Target, oxidized purine nucleoside triphosphate hydrolase from Deinococcus: MREVVLCFPVRGHEVLLGHKKTGFGKGNTVGLGGGIEPGETPEQAAIRELHEESGLVGLPESLTHLGQVTFLFPTRENWDMRVQLFVLGAWKGEPVETTEIRPEWFPLDRIPFDRMWDDSKHWLPRVLVGEALDVLATYQEDLSKVDIQVIPRGLPSGS

Starting nanobody binder, numbered sequentially along the chain: EVQLVESGGGLVQPGGSLRLSCAASGRSVSDFTMGWYRQAPGKGRELVAGISRLLDFRGYADSVKGRFTISRDNAKNTLYLQMNSLRPEDTAVYYCAFSDNYVVFLGPGLYDYWGQGTLVTVSS

This is the structural model for those sequences.
Amino acid sequence: MREVVLCFPVRGHEVLLGHKKTGFGKGNTVGLGGGIEPGETPEQAAIRELHEESGLVGLPESLTHLGQVTFLFPTRENWDMRVQLFVLGAWKGEPVETTEIRPEWFPLDRIPFDRMWDDSKHWLPRVLVGEALDVLATYQEDLSKVDIQVIPRGLPSGS
Amino acid sequence: EVQLVESGGGLVQPGGSLRLSCAASGRSVSDFTMGWYRQAPGKGRELVAGISRLLDFRGYADSVKGRFTISRDNAKNTLYLQMNSLRPEDTAVYYCAFSDNYVVFLGPGLYDYWGQGTLVTVSS
């Protein structure tokens, strides 16, 4: 199973997301992130991927781990992944567009779920208010249908 | 100007209960994400419980879960912390904190308004 992170910078009433221009999930709005590299902690991966995809230099002390989403694709070989979820409170710099992703700020109450993977509406708003969750999302072949289970964990540990 | 005033601290025996109050003035408590922080001697501030402005999510630190209850009374413009089954390790100065932010967990630096604190001592 591939190990992945997503990082969600939050300021005031807004979250930074990205329009995916290439690769897996092209055309969707997604969180900023990617694979965890050998020897890397999930926190290190979140900060590195945020910088690569947006130019932002996240302050590690402002990361909060808010659980995970396990994605299962029974009809797609090697697509399964476990995603660690982080909210980020502080950073240096301004978001910049790359060839792979265009970062964009969205109000927390106007997240563009119609342009996101169908699982996102079931967990993202809760994570963005600080609720830790364990999520299982099982996608069907056409990818427009998802079975989702959400297990609340409350506030994150070690805050 | 928003001002927060805590009350309800004191000396209590282990197993006892206290109710902390945080009276707000200037703006409605319903406009804020709110939290109770505590600081024991020689320690940093830790979030004990929080209420999110959005979705009315209420969360508790593992160390107090099942013993403490956060609540608010909009008519009295007051935030509460009911503390039951108190233990010596709950001894701390307790602070209420309010933020215009929607997120309960972004650390104490992102809370805009703080009370002066109320001391809770749990000792036999």

Every structure and binding effect described here was computed, not measured.

## Design 1: L54F+F57H

With L54F+F57H, binding was expected to decrease relative to the parent, here the starting nanobody. Both substitutions lay in CDR2, but neither molecule could be placed reliably on the target, so contacts offered no explanation.

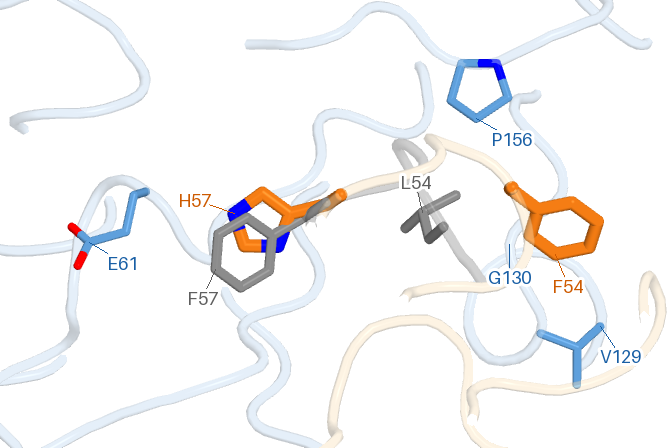
L54F+F57H near target E61, V129, G130 and P156, with the parent overlaid on the new pose, old side chains gray, new ones orange and target residues blue. Dashes in these pictures mark polar contacts in a single prediction; only those that persist from model to model count as bonds in the text.

## Design 2: S52N+F57H

Given S52N+F57H, the binder was predicted to bind worse. The pair made CDR2 more polar, and the binding mode remained unresolved.

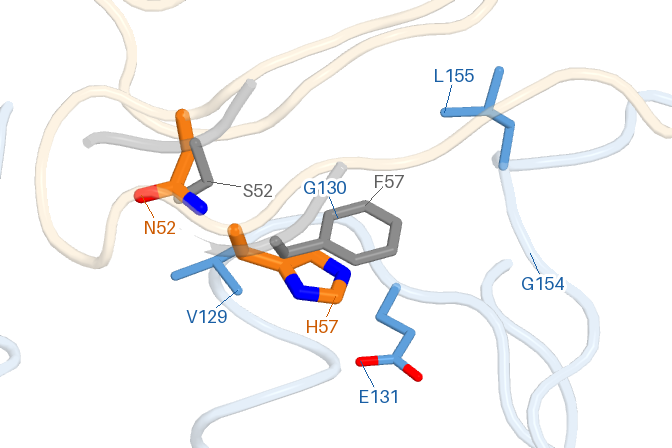
S52N+F57H beside target V129, G130, E131, G154 and L155.

## Design 3: F57W+F105Q

As a result of F57W+F105Q, computed affinity decreased. A CDR2 ring grew and a CDR3 ring became a polar amide, with no dependable pose to show which mattered.

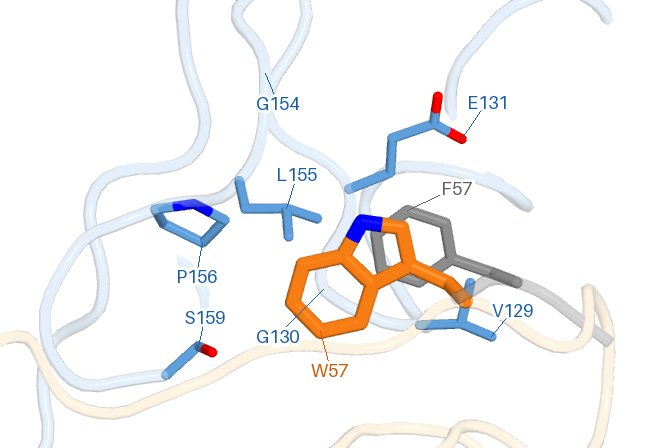
F57W among target V129, G130, E131, G154 and L155.

## Design 4: L54Y+L110T

The L54Y+L110T form was predicted to grip the target less tightly. It exchanged leucines in CDR2 and CDR3 for hydroxyl-bearing residues, and its placement stayed uncertain.

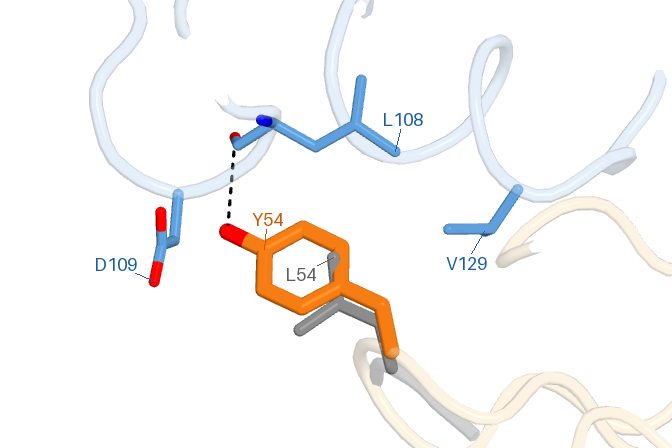
L54Y near target L108, D109 and V129.

## Design 5: L54P

With L54P, binding was expected to fall below the parent's. Proline may have constrained the CDR2 backbone unfavorably, though no trustworthy pose supported that inference.

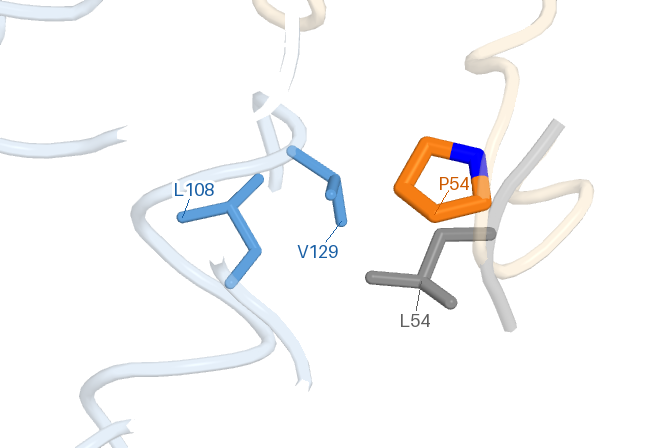
L54P beside target L108 and V129.

## Design 6: S52L+Y102L

Given S52L+Y102L, the nanobody was predicted to bind worse. Leucine replaced a small polar residue in CDR2 and an aromatic one in CDR3, again without a defined interface to interpret.

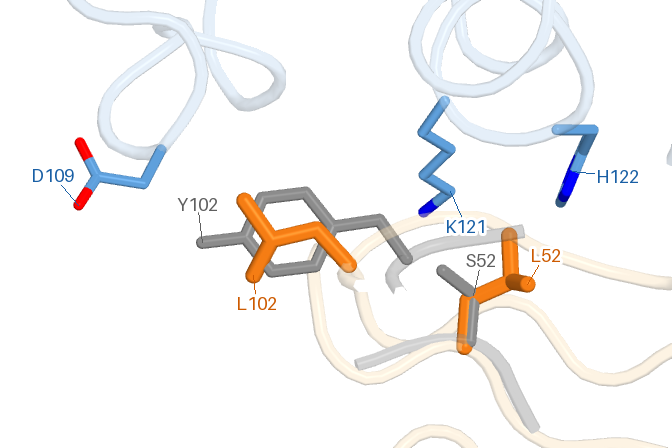
S52L+Y102L near target D109, K121 and H122, with the parent overlaid on the new pose.

## Design 7: L106V+G109K

As a result of L106V+G109K, predicted affinity increased greatly, and a credible pose emerged. In CDR3, V106 packed against target P156, a suitable nonpolar partner for its compact side chain, while K109 made no consistent contact. That pointed toward the valine, although this design did not separate their effects. Both were carried forward.

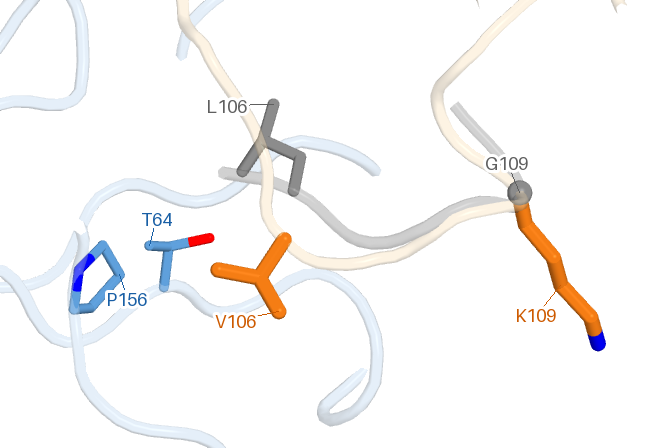
L106V+G109K with target T64 and P156, the parent overlaid on the new pose.

## Design 8: V103Y

The V103Y form was predicted to grip far less tightly than the new parent. In CDR3, V103 had nestled against target V10, V87 and V129; with tyrosine, the pose became uncertain. This cluster of valines probably suited a small aliphatic group better than a large ring with a polar tip.

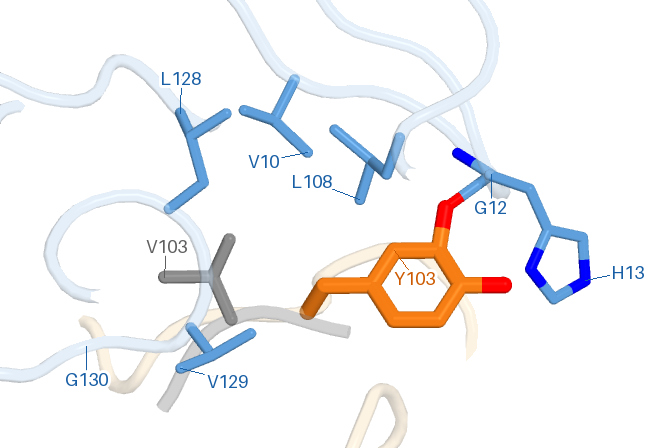
V103Y among target V10, G12, H13, L128 and V129.

## Design 9: V104L

With V104L, binding was expected to stay about level. Either residue at this CDR3 position formed a backbone-to-backbone hydrogen bond with target V129, which plausibly explained the tolerance. Leucine added packing against target L155, and binder V103 reached target L128. However, binder L55 and F57 lost packing against target P125 and L155, respectively, and binder N101 lost its hydrogen bond to the target G12 backbone. The substitution was not kept.

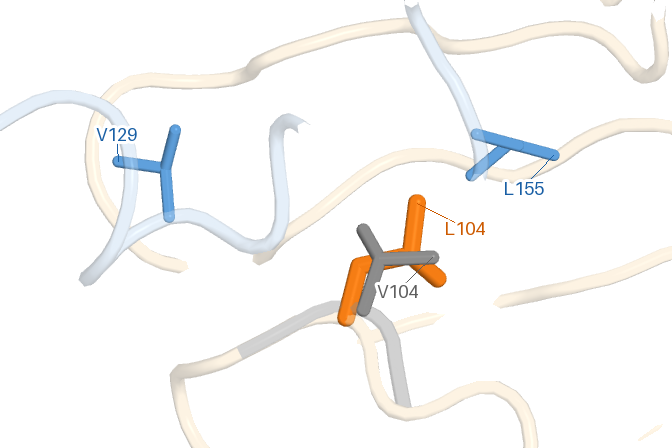
V104L beside target V129 and L155.

## Design 10: G59V+V103M

Given G59V+V103M, the binder was predicted to bind far worse, and it lost its defined pose. G59 in CDR2 had only grazed target L155, whereas binder V103 had occupied the target's valine cluster. A longer residue at 103 may have fitted poorly, echoing design 8, but added bulk at 59 could also have contributed.

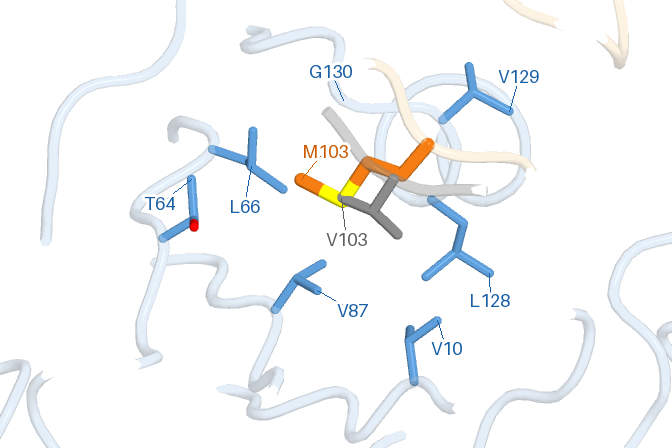
V103M among target V10, V87, L128 and V129.

## Design 11: L110F

As a result of L110F, computed affinity increased. Old and new CDR3 residues both rested against target S62 and G89, while binder F105 lost its packing against target L88. The flat ring may have covered those small residues better, although no new contact explained the gain. This design became the parent.

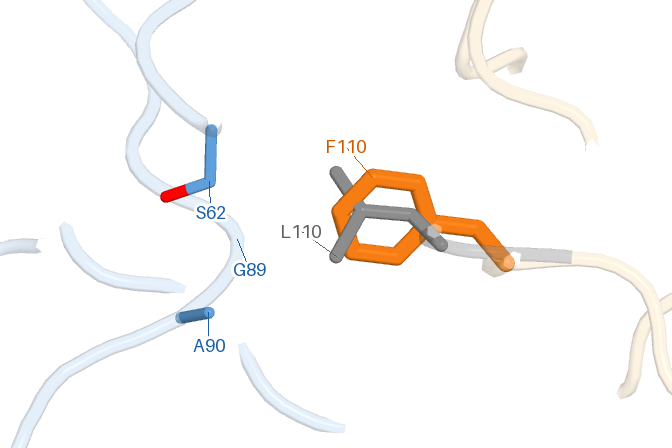
L110F beside target S62, G89 and A90.

## Design 12: L55D+K109A

The L55D+K109A form was predicted to hold the target far less tightly, and could no longer be placed reliably. L55 in CDR2 had packed against target P125 and V129, while K109 in CDR3 had merely brushed target E61. Putting a charge against that nonpolar patch seemed the likelier cause, though neither substitution was tested alone.

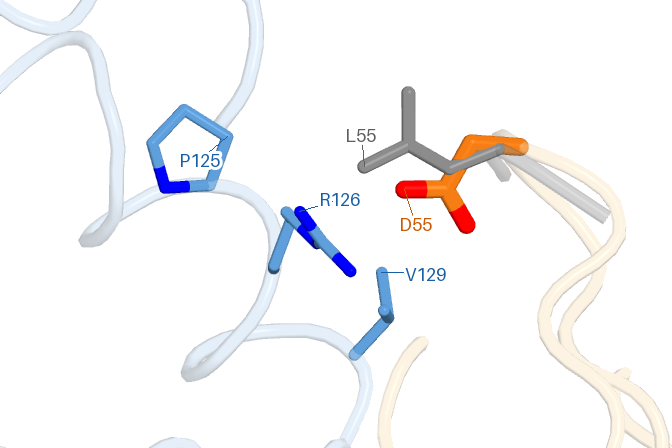
L55D near target P125, R126 and V129, with the variant overlaid on the parent's pose.

## Design 13: L54I+F105Y

With L54I+F105Y, binding was expected to increase over the parent. In CDR2, L54 had only skimmed target L108 and V129, whereas I54 packed against V129, perhaps helped by its different branching. In CDR3, F105 had lain against target V87 and G89, while the more polar Y105 lightly touched those and target V10, T64 and L88.

Elsewhere, binder Y102 gained target G12 and binder V106 gained target S159. Binder V103 gave up target V10 and V87, and binder F110 gave up target G89. The benefit of this rearrangement could not be assigned to either substitution, and both were carried forward.

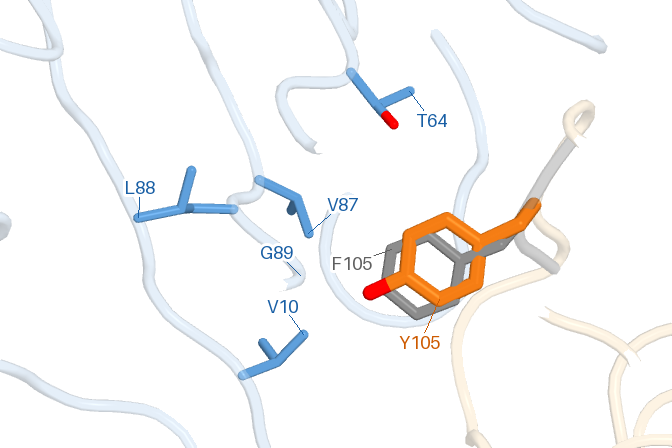
F105Y near target V10, T64, V87, L88 and G89.

## Design 14: V106L

Given the reversion V106L, the binder was predicted to bind far worse. Valine had packed against target P156 and S159; leucine left them and only grazed target T64 and G89. Binder Y102 also lost target G12, although binder V103 and F110 regained target V10 and G89, respectively. The shorter, beta-branched valine apparently seated CDR3 better, supporting its role in design 7.

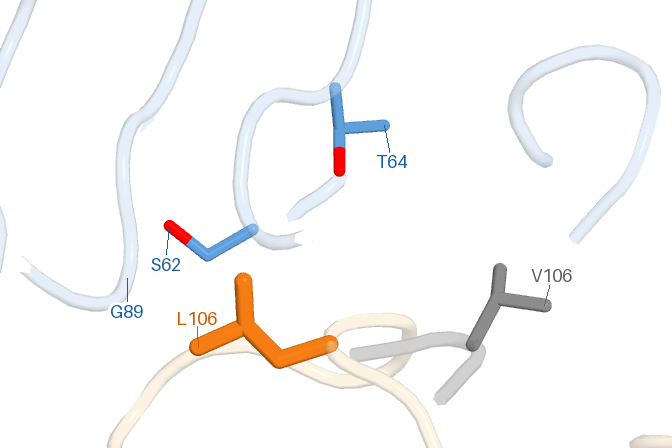
V106L near target S62, T64 and G89, with the parent overlaid on the new pose.

## Design 15: Y102S+G107I

As a result of Y102S+G107I, modelled affinity dropped sharply and the pose became unreliable. In CDR3, Y102 had covered target G12, H13 and L108, while G107 had no persistent contact. Serine probably gave up useful surface, and isoleucine may have restricted a flexible part of the loop, but their effects were not separable.

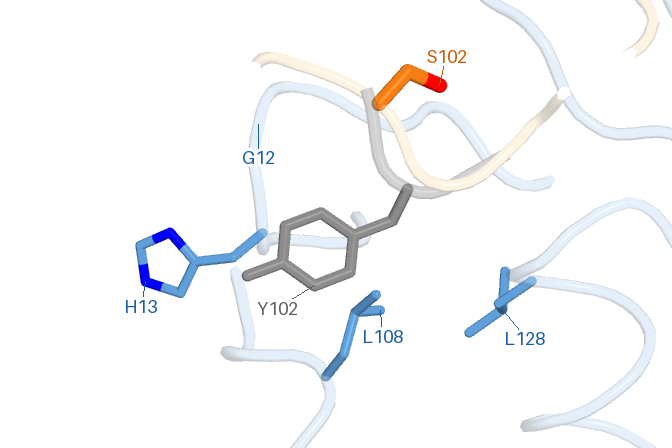
Y102S near target G12, H13, L108 and L128, with the variant overlaid on the parent's pose.

## Design 16: V103Y+Y105F

The V103Y+Y105F form was predicted to grip much less tightly. Binder residue 103 exchanged target V129 for V10 and V87, and residue 105 traded its light contacts for packing against target L155. Binder Y102 lost target G12, and binder V106 lost target S159. Since V103Y alone had been costly in design 8, it was the likelier cause, perhaps by displacing CDR3.

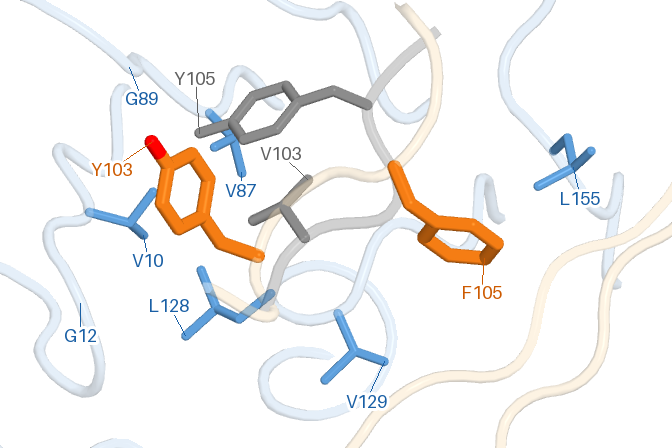
V103Y+Y105F among target V10, V87, V129 and L155.

## Design 17: Y102I

With Y102I, binding was expected to decrease relative to the parent. Isoleucine kept this CDR3 position against target H13 and L108 but exchanged target G12 for V10. Hydrophobicity alone seemed insufficient, and the flat tyrosine ring probably lay better along the target's glycine-containing loop.

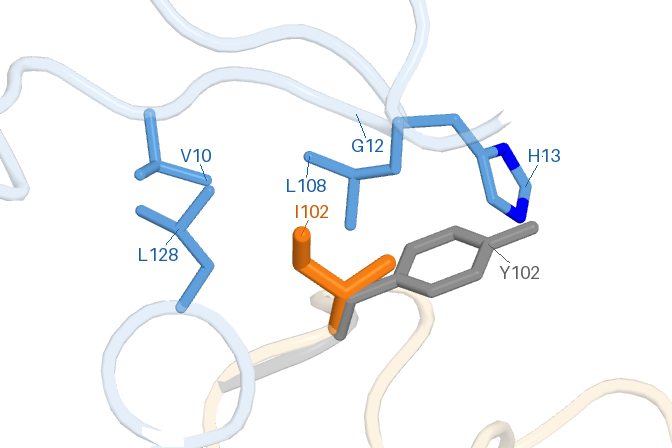
Y102I among target V10, G12, H13 and L108.

## Design 18: F57K

Given F57K, the binder was predicted to bind far worse, with no dependable pose. The CDR2 phenylalanine had bridged target V129, G130 and E131 on one side and G154 and L155 on the other. A flexible, charged lysine probably could not replace that broad packing, even with acidic E131 nearby.

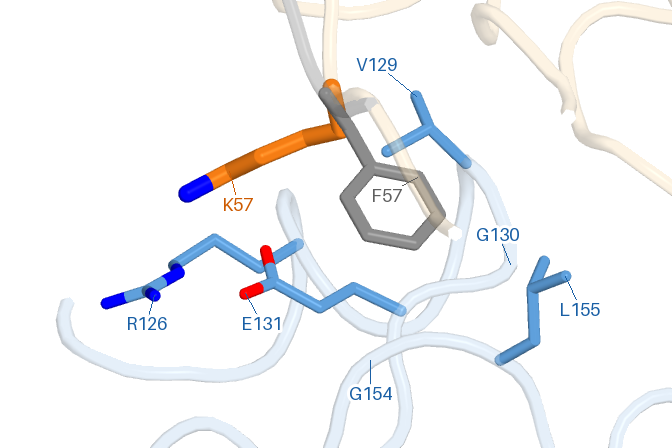
F57K near target V129, G130, E131, G154 and L155, with the variant overlaid on the parent's pose.

## What the predictions favored

The best overall was design 13, carrying L54I+F105Y+L106V+G109K+L110F. It had a confidently modelled interface and was predicted to bind far better than the starting nanobody.

Final sequence: EVQLVESGGGLVQPGGSLRLSCAASGRSVSDFTMGWYRQAPGKGRELVAGISRILDFRGYADSVKGRFTISRDNAKNTLYLQMNSLRPEDTAVYYCAFSDNYVVYVGPKFYDYWGQGTLVTVSS

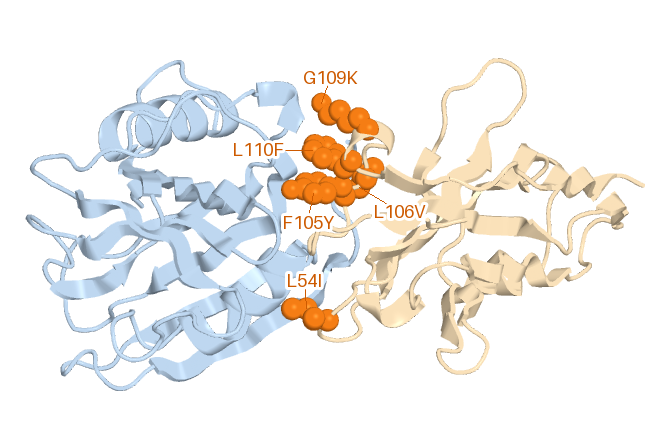
The final complex, with the target pale blue, the binder pale orange and side chains that differ from the start as orange spheres.

The predictions favored a largely nonpolar interface centered on target V129. Binder S52, I54, L55 and V103 packed around it, with L55 also reaching target P125, and residue 104 supplied a backbone hydrogen bond as either valine or leucine. Aromatic side chains were preferred at binder F57, between target V129 and L155, at Y102, over target G12, H13 and L108, and at F110, against target S62. Compact V106 met target P156 and S159, and framework L47 added packing against target L155.

The predictions disfavored lysine at binder position 57, isoleucine at 102, a bulky residue at 103 and leucine at 106. They also argued against charge at 55, serine at 102 and enlarging G59 or G107, though only through paired substitutions. Overall, they favored aromatic rings for broad surface coverage and small branched side chains at 103 and 106.